Mutating a minibinder against the thioesterase YigI

The target is YigI, a bacterial medium/long-chain acyl-CoA thioesterase; the sequence here may be only part of the protein. Its site offers two strands for backbone pairing and a largely hydrophobic helix.

Target sequence: MAMDLKALAQQVAQAQPFTQHLGAELLSAKPGEGAFALEVRPEFYQHLGMVHGGVITALLDNALTFAGGTVLGAEVLTVEFKVNFLRPAKG

Starting binder, 69 residues: GRTRREPLVYDEAVDESPRRGESRPVIALLELERKPGRPFRLIQTAEAARDDREARRILARFIARVLSQ

Predicted starting complex, target first:
């Protein structure tokens, strides 16, 4: 019995202390694709009322590595990324 | 009030399997989700491509979604 990919991905995410610390939730997983969400907590805001860039970067790294892992296997590393900020994350 | 998503960031990355000697481009989009009466959420979708040509198609699709806002 094969488990669906989302269930397997959920097990992996729950074994990741940093993902759990962020409160990141897996929304979907397919071969080559992944989606995560997190609820913005008060401590994630920086002093100007915008979400801290470090939280944004951590979520990006998590989802990028996860998407690659679904096609390259569990032992993947993100070796390069380029972030293009379009607008501030504020509420 | 309706749920709204506003694109905030897109990302171009390369993932590598050192054991296999393989790498893949990965494209991601980060959006801010606003839902009345709820805290804001960050939603990230990422897609791995087989090669640079497919990565460009994924990126074009994400940019089109951004521009349709």
């Amino acid at each position: 019995m094969a488990m669906d990919l989302k269930a397997l991905a959920q097990q992996v995410a729950q074994a990741q202390p940093f993902t759990q610390h962020l409160g990141a939730e897996l929304l979907s997983a397919k071969p080559g694709e992944g989606a995560f969400a997190l609820e913005v907590r008060p401590e994630f805001y920086q002093h100007l009322g915008m979400v801290h860039g470090g939280v944004i970067t951590a979520l990006l790294d998590n989802a990028l590595t996860f998407a690659g892992g679904t096609v390259l296997g569990a032992e993947v590393l993100t070796v390069e990324f380029k972030v293009n900020f379009l607008r501030p994350a504020k509420g | 009030g309706r749920t709204r998503r506003e694109p905030l960031v897109y990302d171009e990355a390369v993932d590598e399997s050192p054991r296999r000697g393989e790498s893949r481009p990965v494209i991601a989009l980060l959006e801010l989700e606003r839902k009345p009466g709820r805290p804001f959420r960050l939603i990230q979708t990422a897609e791995a491509a087989r090669d640079d040509r497919e990565a460009r198609r994924i990126l074009a699709r994400f940019i089109a979604r951004v521009l349709s806002q």

All structures and binding outcomes here are computed, not measured. Every mutation is in the binder, and each mutant is compared with the reference, the best design so far.

1. What's the verdict on V14I? Prediction: neutral, with binding essentially unchanged. In the binder's first strand, valine and isoleucine both form backbone hydrogen bonds with target V79 and E80 and rest against them. The extra carbon finds no new partner, and the starting design remains the reference.

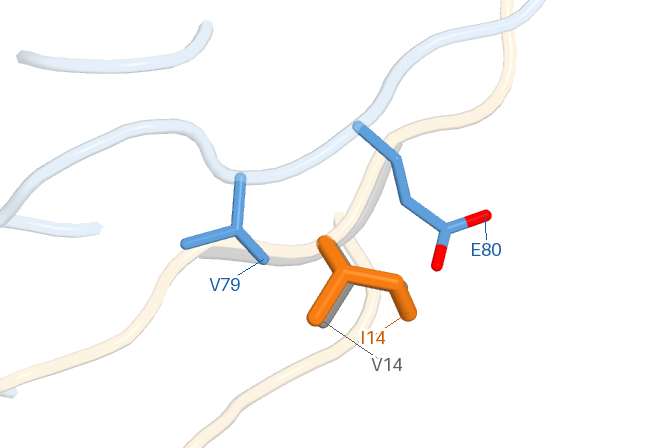
V14I beside target V79 and E80, with the old side chain gray, the new one orange and target residues blue. Only one of the repeated predictions is pictured each time, with dashes for its possible hydrogen bonds; the text counts only contacts that most of the models share.

2. True or false: E16M weakens binding. Prediction: false; binding barely shifts. Methionine keeps this first-strand glutamate's backbone bond to target L77 and its contact with V79, suggesting the charge is dispensable. Binder P18 gains contact with target L77, while binder D15 and R34 lose hydrogen bonds to the target backbone. E16 stays.

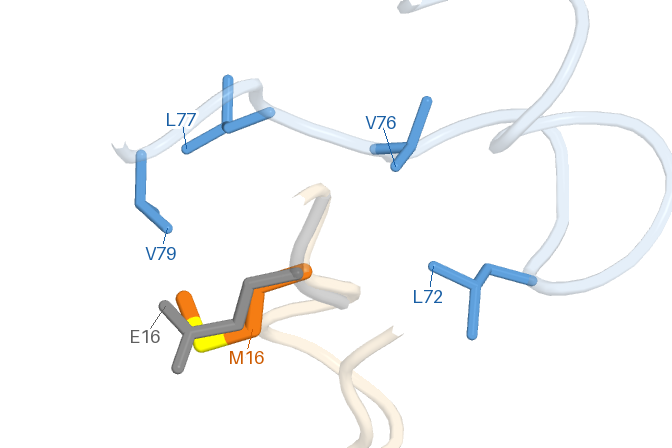
E16M with target L72, V76, L77 and V79.

3. Any binding benefit from P7F with R41W? Prediction: none; the pair is a liability. In the reference, first-strand P7 only grazes target L86 and R87, and third-strand R41 lies against target E39. The mutant cannot be placed reliably on the target, so contacts cannot explain the loss or single out either aromatic residue. Both are dropped.

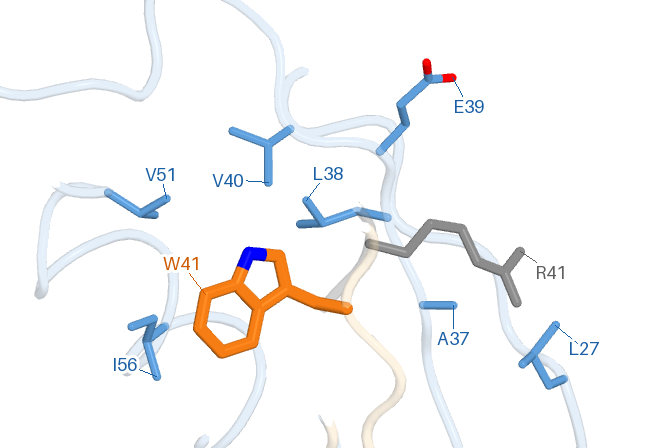
R41W with target residues including A37, L38, E39 and V40.

4. At a best estimate, does Q44A strengthen, weaken or preserve binding? Prediction: it strengthens it greatly. This third-strand glutamine holds a polar amide against hydrophobic L59, L60 and A63 of the target helix. Alanine still touches both leucines and keeps the backbone bond to target F36, so it probably relieves crowding or the cost of burying a polar group. A few contacts elsewhere disappear, but binder S17, P18 and L30 now reach target L72, L77 and L60, respectively. This mutant becomes the reference.

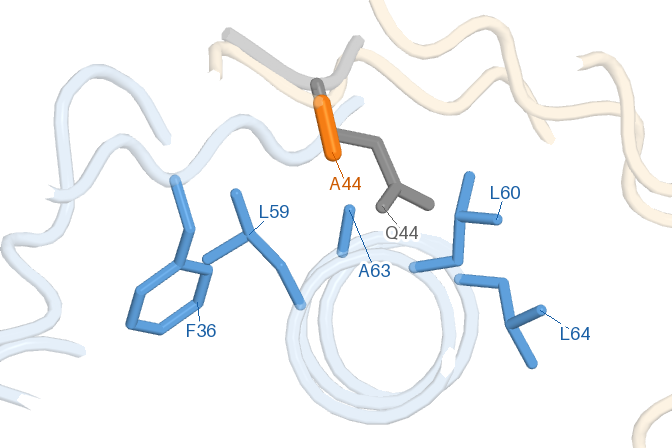
Q44A with target F36, L59, L60, A63 and L64.

5. Do D15P and I43R together damage the interface? Prediction: yes, binding likely suffers. First-strand D15 hydrogen-bonds to target T78; proline loses that bond and trades contact with target G68 for L72. In the third strand, arginine leans on target L27, which isoleucine hardly reaches. Proline may distort the strand, since binder V14 loses its packing against target V79, but neither mutation is tested alone. Neither is kept.

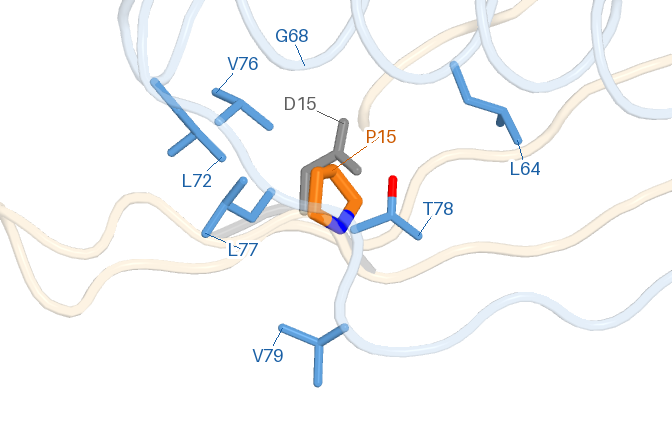
D15P with target residues including G68, L72, V76 and T78.

6. What's the verdict on V14I now that Q44A is present? Prediction: neutral again. Backbone bonds and packing with target V79 and E80 persist, so these two beta-branched, strand-friendly residues seem interchangeable here. The reference keeps valine.

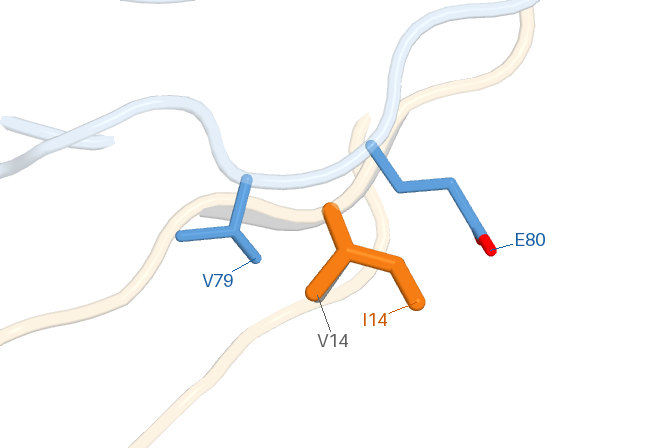
V14I in the Q44A background, with target V79 and E80.

7. True or false: L42I makes a weaker binder. Prediction: false; binding hardly moves. Isoleucine preserves the third strand's backbone bond to target L38 and its packing against L38 and V40. It also reaches target I56 and L59, and binder I43 meets target A37, yet the added contacts bring no clear gain. L42 stays.

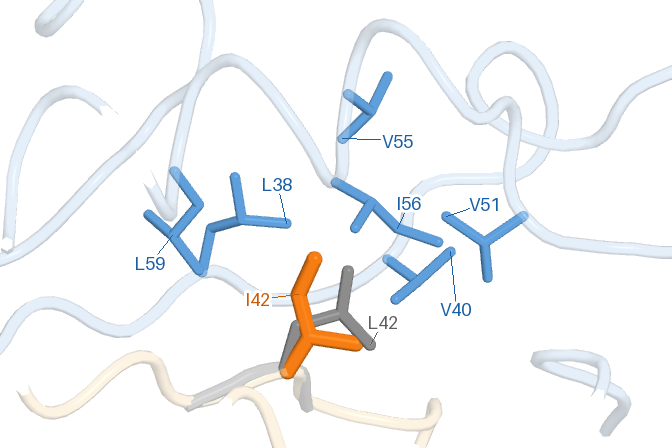
L42I with target residues including L38, V40, I56 and L59.

8. Any binding benefit from Q69D? Prediction: no benefit, no harm. The binder's last residue only brushes target R87, as either glutamine or aspartate. The new negative charge forms no salt bridge, perhaps because the chain end is loosely held. The reference stands.

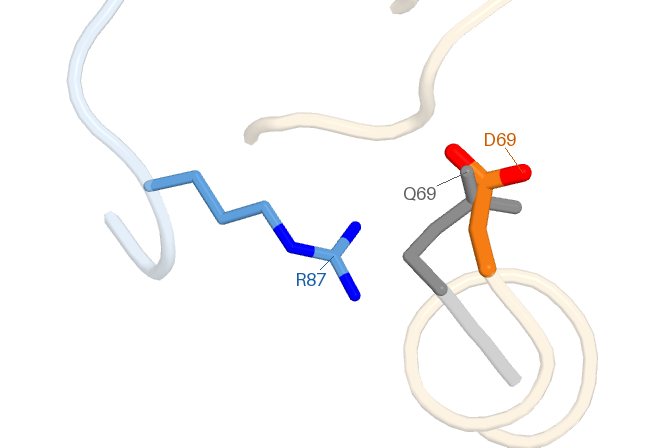
Q69D with target R87.

9. Would you expect A28S with F40Y to strengthen, weaken or preserve binding? Prediction: preserve it, by this estimate. Second-strand position 28 scarcely touches the target helix either way. At loop position 40, tyrosine keeps the backbone bond to target V40 and contact with G91, while exchanging packing against K90 for V40. Neither added hydroxyl finds a hydrogen bond on the target, and neither mutation is kept.

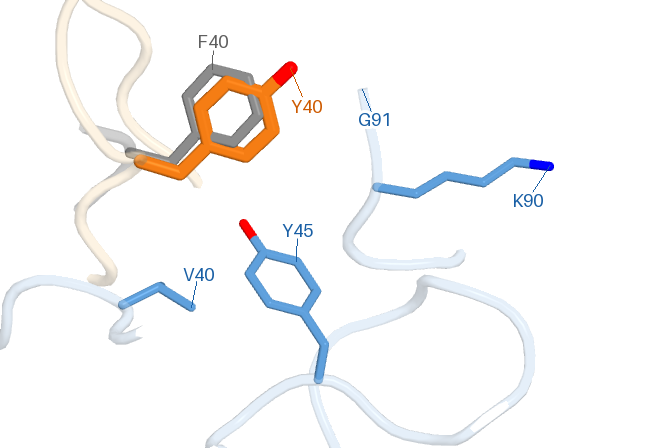
F40Y with target V40, Y45, K90 and G91.

10. Can you tell whether E16D with E22P damages the interface? Prediction: yes, binding is likely weaker. The shorter aspartate loses position 16's backbone bond to target L77 and contact with V79, while second-strand position 22 still touches target L72. Farther away, binder P7 and L8 lose their backbone bonds around target L86 and R87. Pairing of the first strand seems disturbed, though either mutation could be responsible. Both are dropped.

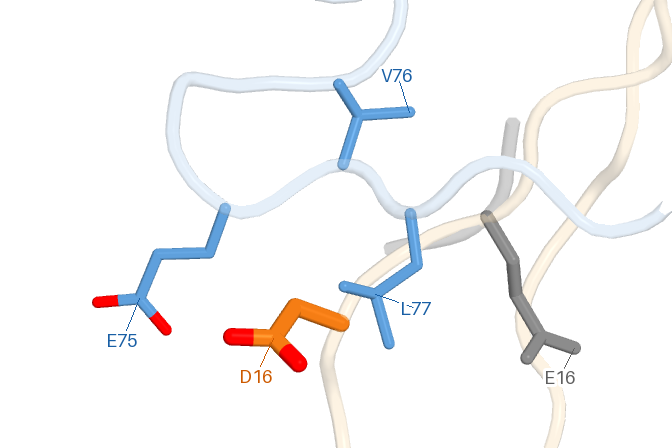
E16D with target E75, V76 and L77, the old binder laid onto the new pose.

11. What's the verdict on Q69R? Prediction: neutral, with little change in binding. Where glutamine makes only glancing contact, arginine brings a positive charge close to target R87. Like charges repel, but an exposed chain end can probably accommodate that. Q69 stays.

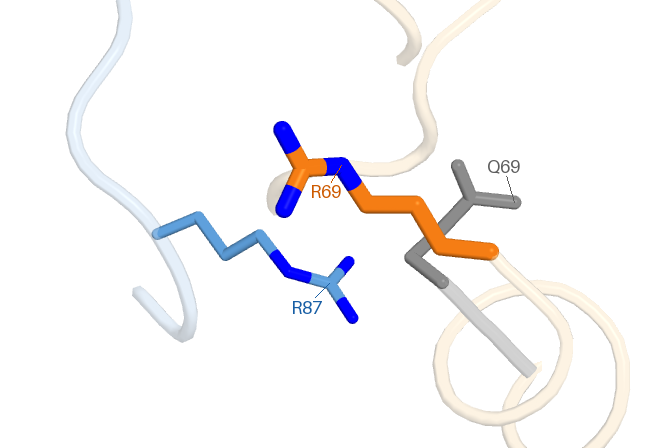
Q69R with target R87.

12. True or false: A13G weakens binding. Prediction: false; it stays about level. Removing this first-strand methyl group gives up contact with target L64, and glycine merely skims target E80 and F81. Binder D15 regains a hydrogen bond to the backbone of target G68, which may offset lost packing. A13 is retained.

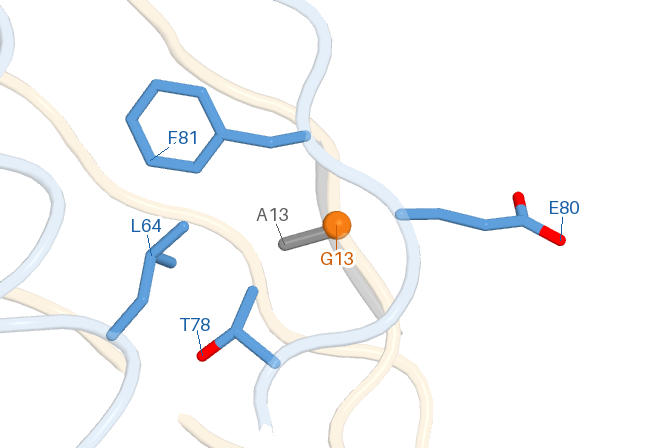
A13G with target L64, T78, E80 and F81.

13. Any binding benefit from L8W with Y10L? Prediction: neither benefit nor harm. In the first strand, tryptophan reaches target V51 and still touches A89, but loses the backbone bond and packing with R87. Leucine at position 10 keeps its backbone bond to target N84 and contact with L86, but no longer packs against N84. Gains and losses may cancel, and the reference stands.

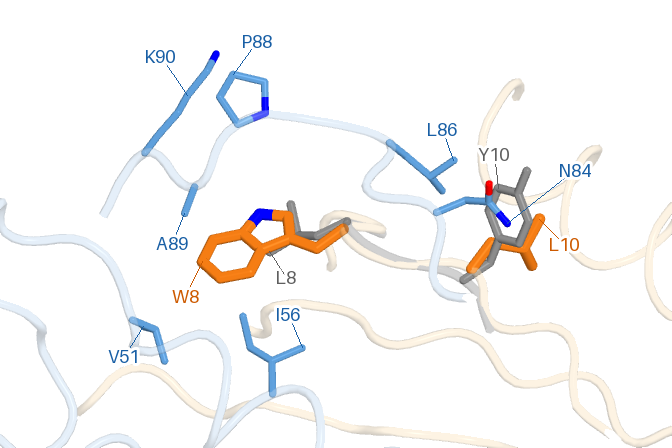
L8W and Y10L with target residues including V51, N84, L86 and A89.

14. What's your best estimate: does D15I strengthen, weaken or preserve binding? Prediction: it strengthens it. Aspartate touches target G68 and V76 and hydrogen-bonds to T78. Isoleucine gives up that bond and nestles among target L64, T65, V76, L77 and T78. This largely nonpolar patch probably prefers a hydrophobic side chain to a charge, and isoleucine, unlike proline, suits a strand. D15I joins Q44A in the reference.

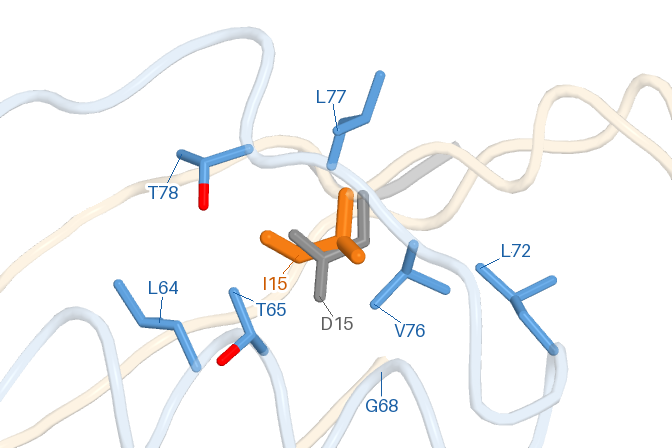
D15I with target residues including L64, T65, V76, L77 and T78.

15. Would D11A with F40V damage the interface? Prediction: no, the pair likely benefits binding. First-strand D11 hydrogen-bonds to the backbone of target K82 but holds its charge among hydrophobic L60, L64, F81 and V83; alanine retains just the L60 and V83 contacts. In the binder's loop, valine keeps phenylalanine's backbone bond and packing with target V40 and also touches G91. Removing a buried charge is a plausible cause, but the two effects cannot be separated. Both mutations enter the reference.

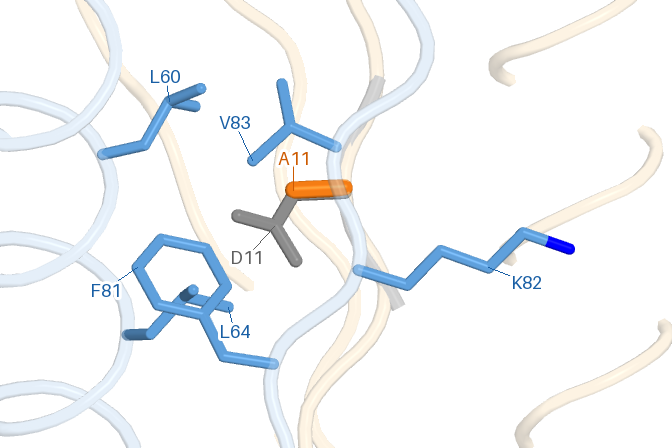
D11A with target L60, L64, F81, K82 and V83.

16. What's the verdict on I43F? Prediction: neutral; binding is much the same. The larger ring reaches from the third strand to target L27 and A37, which isoleucine only grazes. Meanwhile binder P39 loses contact with target E39, and binder E47 is no longer close to the like charge of target E33. These shifts yield no clear advantage, so I43 stays.

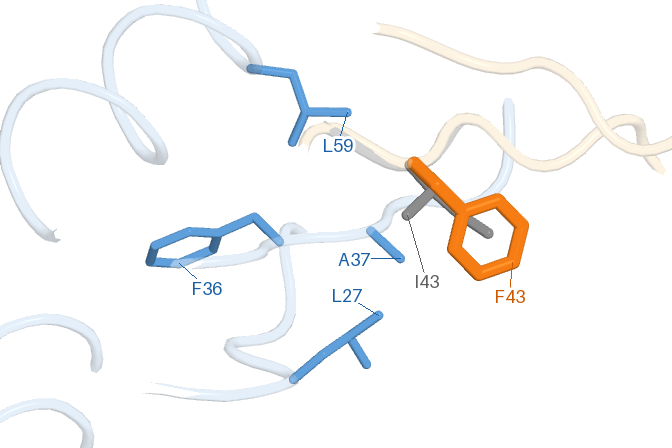
I43F with target L27, F36, A37 and L59.

The best design overall is mutant 15, carrying D11A, D15I, F40V and Q44A. It is predicted to bind far better than the start, with a confidently modelled interface.

Final sequence: GRTRREPLVYAEAVIESPRRGESRPVIALLELERKPGRPVRLIATAEAARDDREARRILARFIARVLSQ

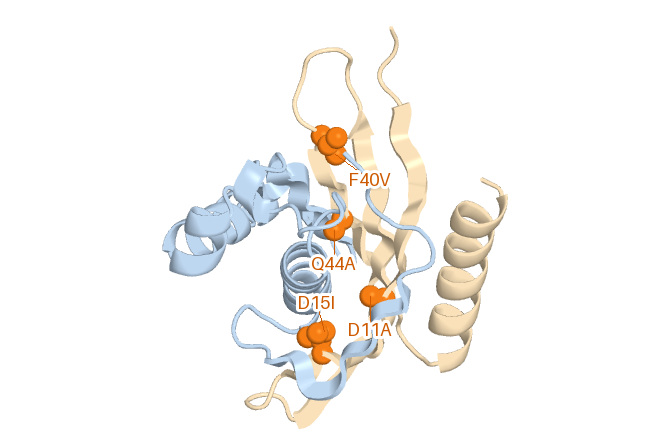
The final complex, with the target pale blue, the binder pale orange and side chains that differ from the start as orange spheres.

What does this target want from a binder? The predictions favor backbone pairing along both target strands. Binder positions 8, 10, 12, 14 and 16 pair with the target stretch from L77 to R87, and binder positions 40, 42, 44, 46 and 48 with the stretch from G32 to V40.

Facing the target helix, they favor nonpolar side chains sized to the space: alanine at binder position 44 above all, and isoleucine at 15. Alanine at 11 fits this pattern, though it is supported only together with valine at 40. Binder V26, L30 and A46 add to the same hydrophobic surface.

The predictions argue against polar or charged side chains at binder positions 44 and 15, and against disturbing strand pairing. Both mutants that put proline into a strand fare worse, as does P7F with R41W, although each carries two mutations. Extra contact alone, as at binder positions 42 and 43, and a new charge at the chain end bring no predicted gain.